# Nanobody variants against a DUF600 protein

The binder, a nanobody, covers a face of β-strands and neighbouring loops on a DUF600 domain-containing protein from Jiangellaceae. This surface mixes acidic side chains with threonines and small nonpolar residues. All structures and binding changes described here are computed, not measured in the lab.

Target sequence: MSIPDQATLDAVGWAMIDAAGDDWRRLTLDVTAAGAEIEAGLAIERTGGDVDTGTELGLDLLDAVEDLRTSMARPGLGAWYLATITVTADRRVQGSFDFENPPWGGIHDGTPESGDADPEDLLEDHRMFPRDDAHLPAWHPARANGSHTIESDERDRRRS

Starting binder: QLQLQESGPGLVKPSETLSLTCTVSGGSVSRSGYYWGWIRQPPGKGLEWIGHISHSEITYYNPSLENRVTISVDTSKNQFSLKLSSVTAADTAVYYCARFRLLGFSPDDVNVRGQGTLVTVSS

Numbering is sequential along each chain, and residues are the binder's unless marked as the target's. Each variant is compared with the reference, the best design so far.

## Lys34 and Pro111

With lysine in place of Tyr34 and proline in place of Asn111, does binding match, exceed or fall short of the reference? It is predicted to fall short. In CDR1, Tyr34 rests on target Gly105 and hydrogen-bonds to its backbone, while Asn111 in CDR3 grazes target Glu113. The variant cannot be placed reliably, so its contacts are unknown.

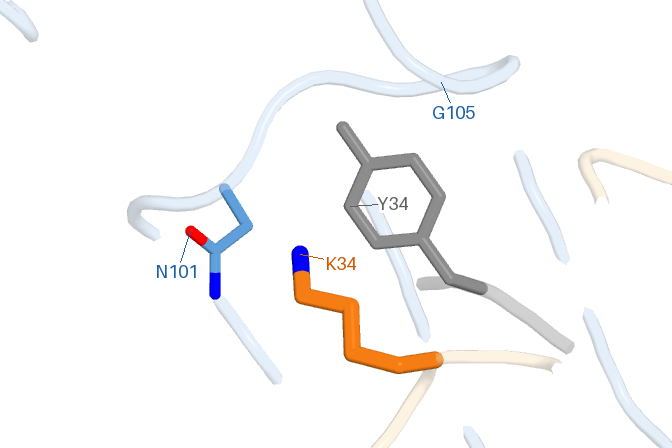
Lysine (new, orange) in place of Tyr34 (old, gray), overlaid on the reference pose beside target Asn101 and Gly105 (blue). Each close-up shows one of several predicted models, with close polar atoms joined by dashes; the description keeps to bonds found in a majority of the models.

## Phe34 and Asp111

Would phenylalanine in place of Tyr34 and aspartate in place of Asn111 disrupt binding? Yes, predicted binding suffers. No dependable pose emerges. Phenylalanine lacks the hydrogen-bonding hydroxyl, and aspartate brings negative charge near target Glu113, so either could be responsible.

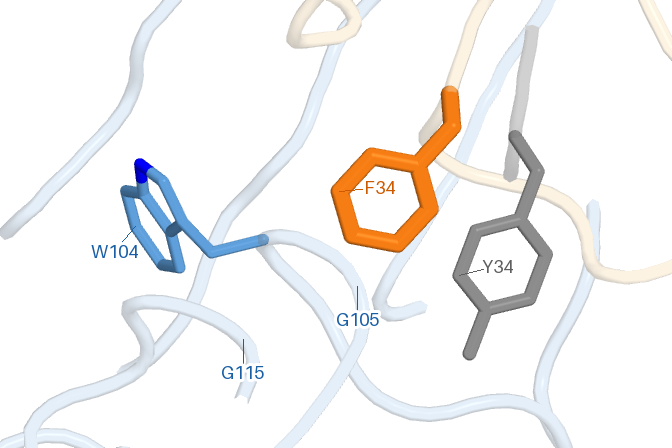
Phenylalanine in place of Tyr34, with target Trp104 and Gly105.

## Gln34

Does glutamine in place of Tyr34 hurt or help? It hurts predicted binding. The pose is uncertain, but a flexible amide probably covers target Gly105 less well than a flat ring.

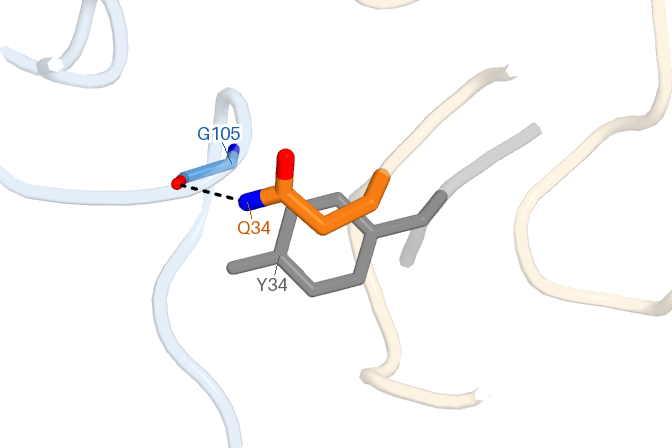
Glutamine in place of Tyr34, with target Gly105.

## Ile56 and Tyr105

With isoleucine in place of Ser56 and tyrosine in place of Phe105, does binding drop? No, it is predicted to climb. In CDR2, Ile56 presses against target Thr84, which serine only brushes. In CDR3, Tyr105 meets target Thr53, whereas phenylalanine has no steady partner. Either contact may help, and both mutations carry forward.

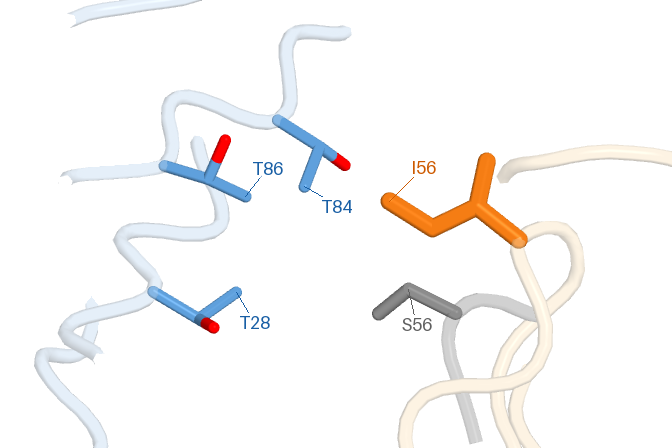
Isoleucine in place of Ser56, with target Thr28, Thr84 and Thr86.

## Asn31

Does asparagine in place of Arg31 weaken the interaction? No, the modelled interaction tightens, and the mutation stays. This CDR1 position still lies against target Asn101, though without arginine's hydrogen bond, and Tyr35 gains packing against target Asp30. These contacts do not clearly explain the gain.

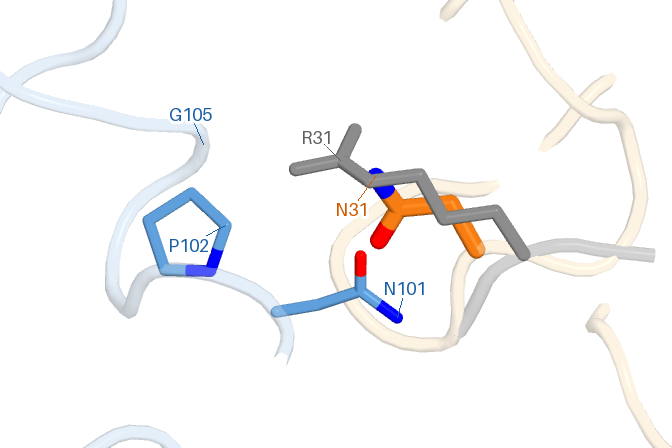
Asparagine in place of Arg31, with target Asn101.

## Phe34 and Lys101

Is binding lost with phenylalanine in place of Tyr34 and lysine in place of Arg101? No, a gain is predicted, and both are kept. Phe34 still covers target Gly105, suggesting that the hydroxyl is dispensable. In CDR3, Lys101 forms a salt bridge with target Asp116, which the reference's arginine scarcely reaches. Tyr60 also gains a hydrogen bond to target Thr28.

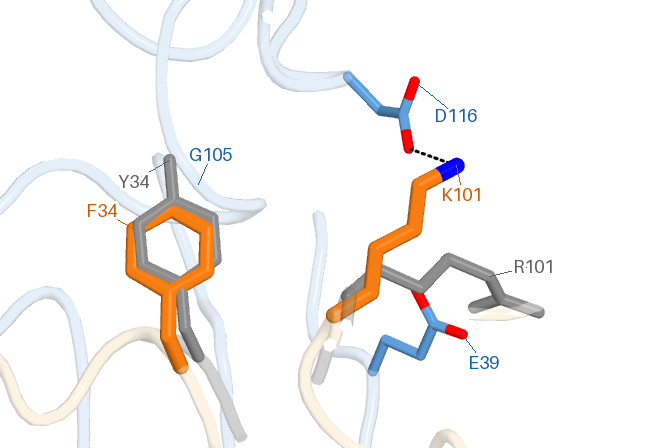
The Phe34 and Lys101 mutations, with target Glu39, Gly105 and Asp116.

## Asn54

With asparagine in place of Ser54, does binding match, exceed or fall short of the reference? Computed binding falls short. This CDR2 serine has no steady contact, and asparagine only skims target Asp30 and Thr84, leaving the loss unexplained.

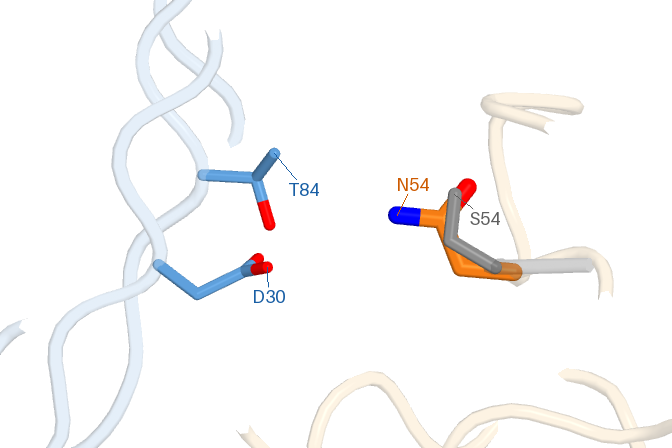
Asparagine in place of Ser54, with target Asp30 and Thr84.

## Gly103

Would glycine in place of Leu103 disrupt binding? Yes, predicted binding is severely disrupted. Leucine in CDR3 lies across target Asp30, Glu39, Ala40 and Gly41. Glycine keeps none of these contacts, probably leaving a gap and loosening the loop.

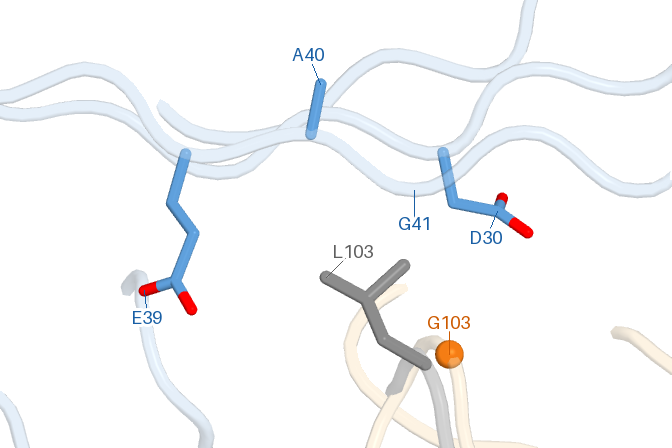
Glycine in place of Leu103, with target Asp30, Glu39, Ala40 and Gly41.

## Ser31 and Arg101

Do serine in place of Asn31 and arginine in place of Lys101 hurt or help? They hurt predicted binding badly. Asn31, here modelled with a hydrogen bond to target Asn101, gives way to a serine that hardly reaches it. His55 also loses its hydrogen bond to target Ser96. Arginine keeps the salt bridge to target Asp116, which hints at position 31 without isolating it.

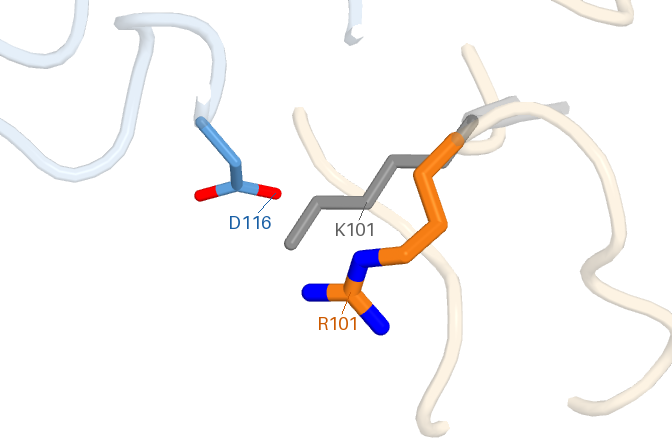
Arginine in place of Lys101, with target Asp116.

## Glu58 and Phe60

With glutamate in place of Ile58 and phenylalanine in place of Tyr60, does binding drop? Yes, it is predicted to drop. In CDR2, Glu58 gains a salt bridge to target Arg26 and a hydrogen bond to target Thr28, while Phe60 loses tyrosine's bond to that threonine. The new bonds may not repay that loss and the cost of stripping water from glutamate.

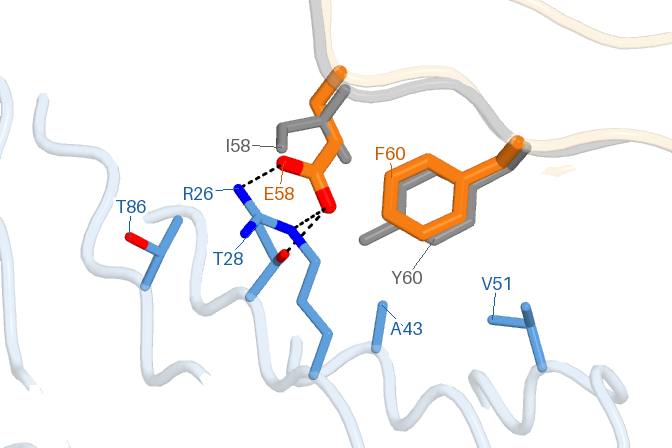
The Glu58 and Phe60 mutations, with target Arg26, Thr28, Ala43 and Val51.

## Gln60 and Lys103

Do glutamine in place of Tyr60 and lysine in place of Leu103 weaken the interaction? Yes, the modelled interaction weakens greatly, and no reliable pose remains. Polar chains replace both the leucine and the ring covering target Ala43 and Val51, probably sacrificing packing.

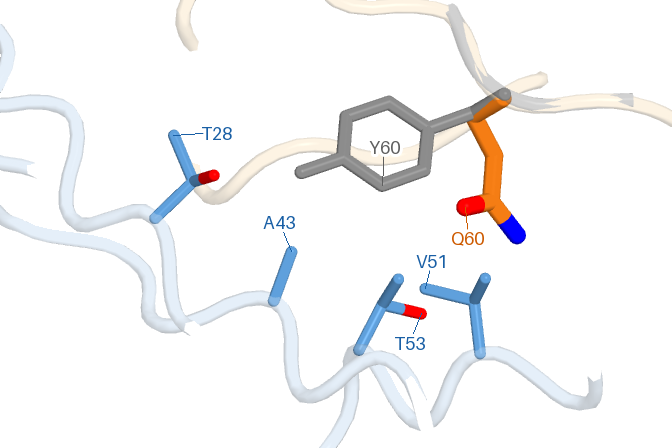
Glutamine in place of Tyr60, overlaid on the reference pose beside target Thr28, Ala43 and Val51.

## Asn34

Is binding lost with asparagine in place of Phe34? Yes, predicted binding declines sharply. The contact with target Gly105 disappears, as does the bond from Tyr60 to target Thr28. Glycine leaves its backbone exposed, which seems to suit a broad ring better than a small amide.

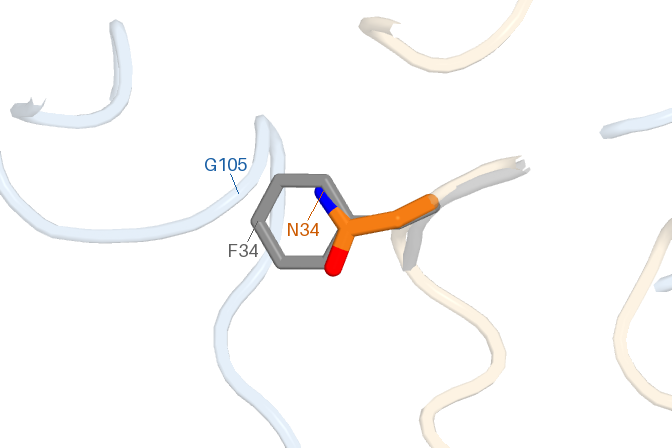
Asparagine in place of Phe34, with target Gly105.

## Gln60 and Ser111

With glutamine in place of Tyr60 and serine in place of Asn111, does binding match, exceed or fall short of the reference? It is predicted to fall far short. Gln60 loses the hydrogen bond to target Thr28 and merely brushes target Ala43 and Val51. Ser111 loses asparagine's bond to the backbone of target Glu113. Either loss could matter.

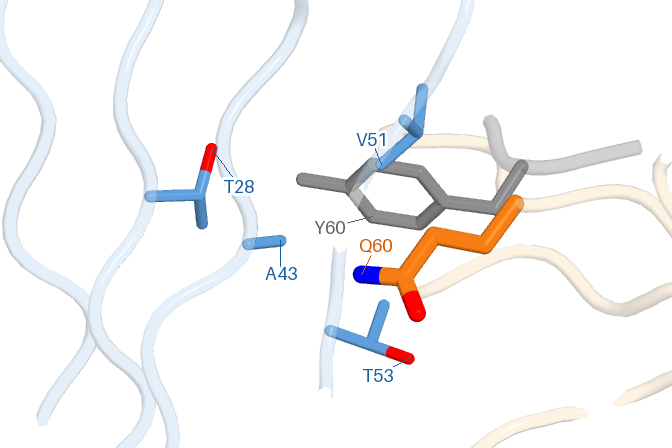
Glutamine in place of Tyr60, with target Thr28, Ala43 and Val51.

## Ala33 and Phe60

Would alanine in place of Gly33 and phenylalanine in place of Tyr60 disrupt binding? Yes, computed binding weakens. Ala33 in CDR1 settles against target Leu82, and Phe60 keeps the ring contacts, but hydrogen bonds to target Thr28 and Ser96 vanish. Both Phe60 variants lose ground, suggesting that the hydroxyl matters, though neither tests it alone.

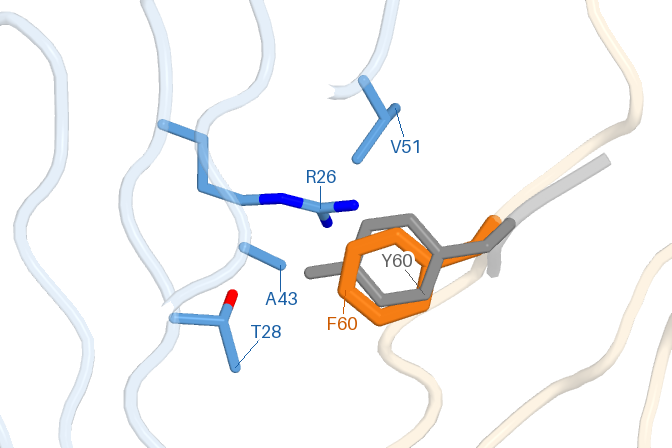
Phenylalanine in place of Tyr60, with target Thr28, Ala43 and Val51.

## Gln59 and Glu103

Do glutamine in place of Thr59 and glutamate in place of Leu103 hurt or help? They greatly hurt predicted binding, leaving the pose unresolved. Thr59 in CDR2 only grazes target Arg26, whereas Leu103 rests on target Asp30 and Glu39, which would probably repel glutamate.

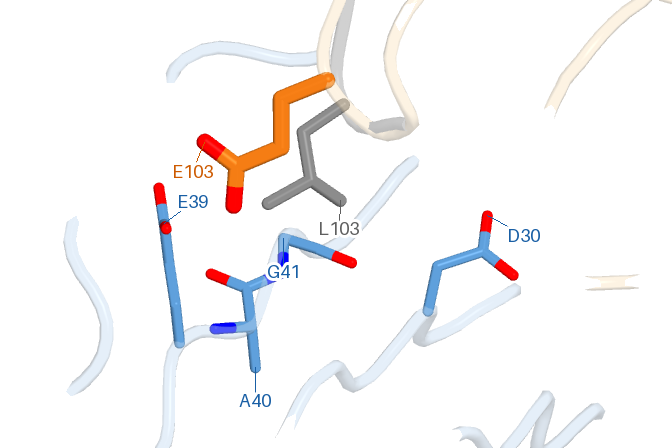
Glutamate in place of Leu103, overlaid on the reference pose beside target Asp30 and Glu39.

## Lys35

With lysine in place of Tyr35, does binding drop? No, predicted binding climbs, and this variant becomes the reference. In CDR1, a hydrogen bond and packing against target Asp30 give way to a salt bridge. Positive charge plausibly suits this acidic patch. The Thr59 backbone also gains a hydrogen bond to target Arg26.

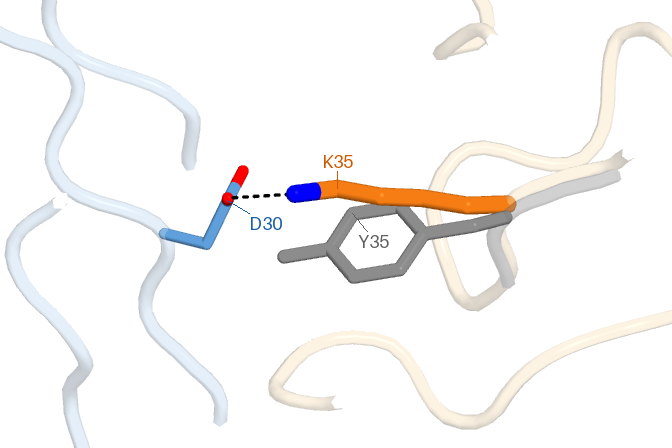
Lysine in place of Tyr35, with target Asp30.

## Gln33 and Asp103

Do glutamine in place of Gly33 and aspartate in place of Leu103 weaken the interaction? Yes, the predicted interaction is far weaker, with no trustworthy pose. Glutamine may crowd target Leu82, while aspartate would put negative charge beside target Asp30 and Glu39.

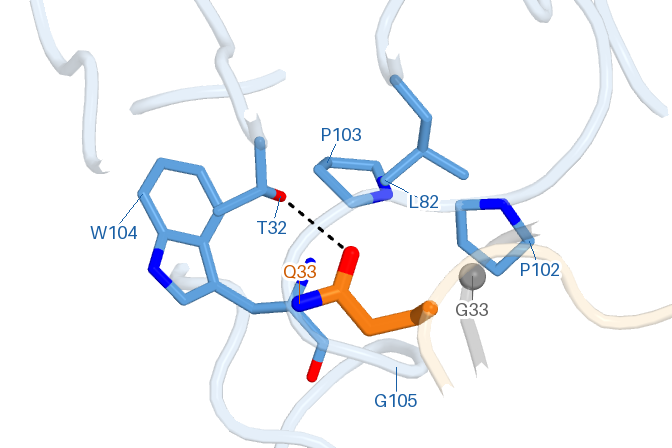
Glutamine in place of Gly33, with target Thr32, Leu82 and Trp104.

## Asn54 and Trp105

Is binding lost with asparagine in place of Ser54 and tryptophan in place of Tyr105? No, a gain is predicted, and both stay. Tryptophan keeps tyrosine's contact with target Thr53 and extends over target Ala43 and Val51. Asn54 again makes only glancing contacts and was unfavorable alone in an earlier reference, so the larger ring is the likelier cause.

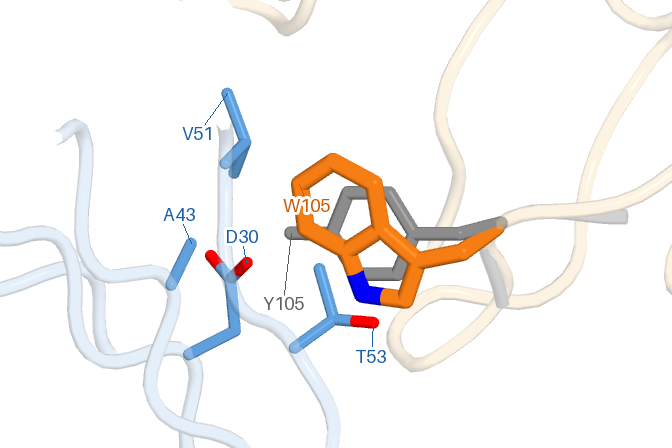
Tryptophan in place of Tyr105, with target Ala43, Val51 and Thr53.

## The resulting design

This last variant is the best overall, with predicted binding far better than the start.

Final binder: QLQLQESGPGLVKPSETLSLTCTVSGGSVSNSGFKWGWIRQPPGKGLEWIGHINHIEITYYNPSLENRVTISVDTSKNQFSLKLSSVTAADTAVYYCARFKLLGWSPDDVNVRGQGTLVTVSS

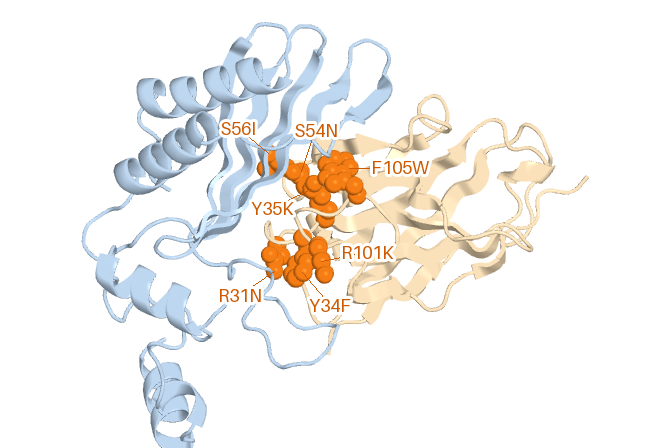
The final complex, with the target pale blue, the binder pale orange and side chains that differ from the start as orange spheres.

## What this target wants

The predictions favor broad packing: an aromatic ring at position 34 over target Gly105, leucine at 103 across target Asp30, Glu39 and Ala40, and tyrosine at 60 covering target Ala43 and Val51 while bonding to target Thr28. They also favor lysine at 35 opposite target Asp30 and asparagine at 31 beside target Asn101. Ile56, Lys101 and Trp105 appear useful, although their support, like that for Tyr60, comes from paired mutations.

The predictions argue against replacing the rings at 34 and 60 with polar chains, and against glycine or charged residues at 103. An added contact is not enough if it costs the packing and hydrogen bonds already in place.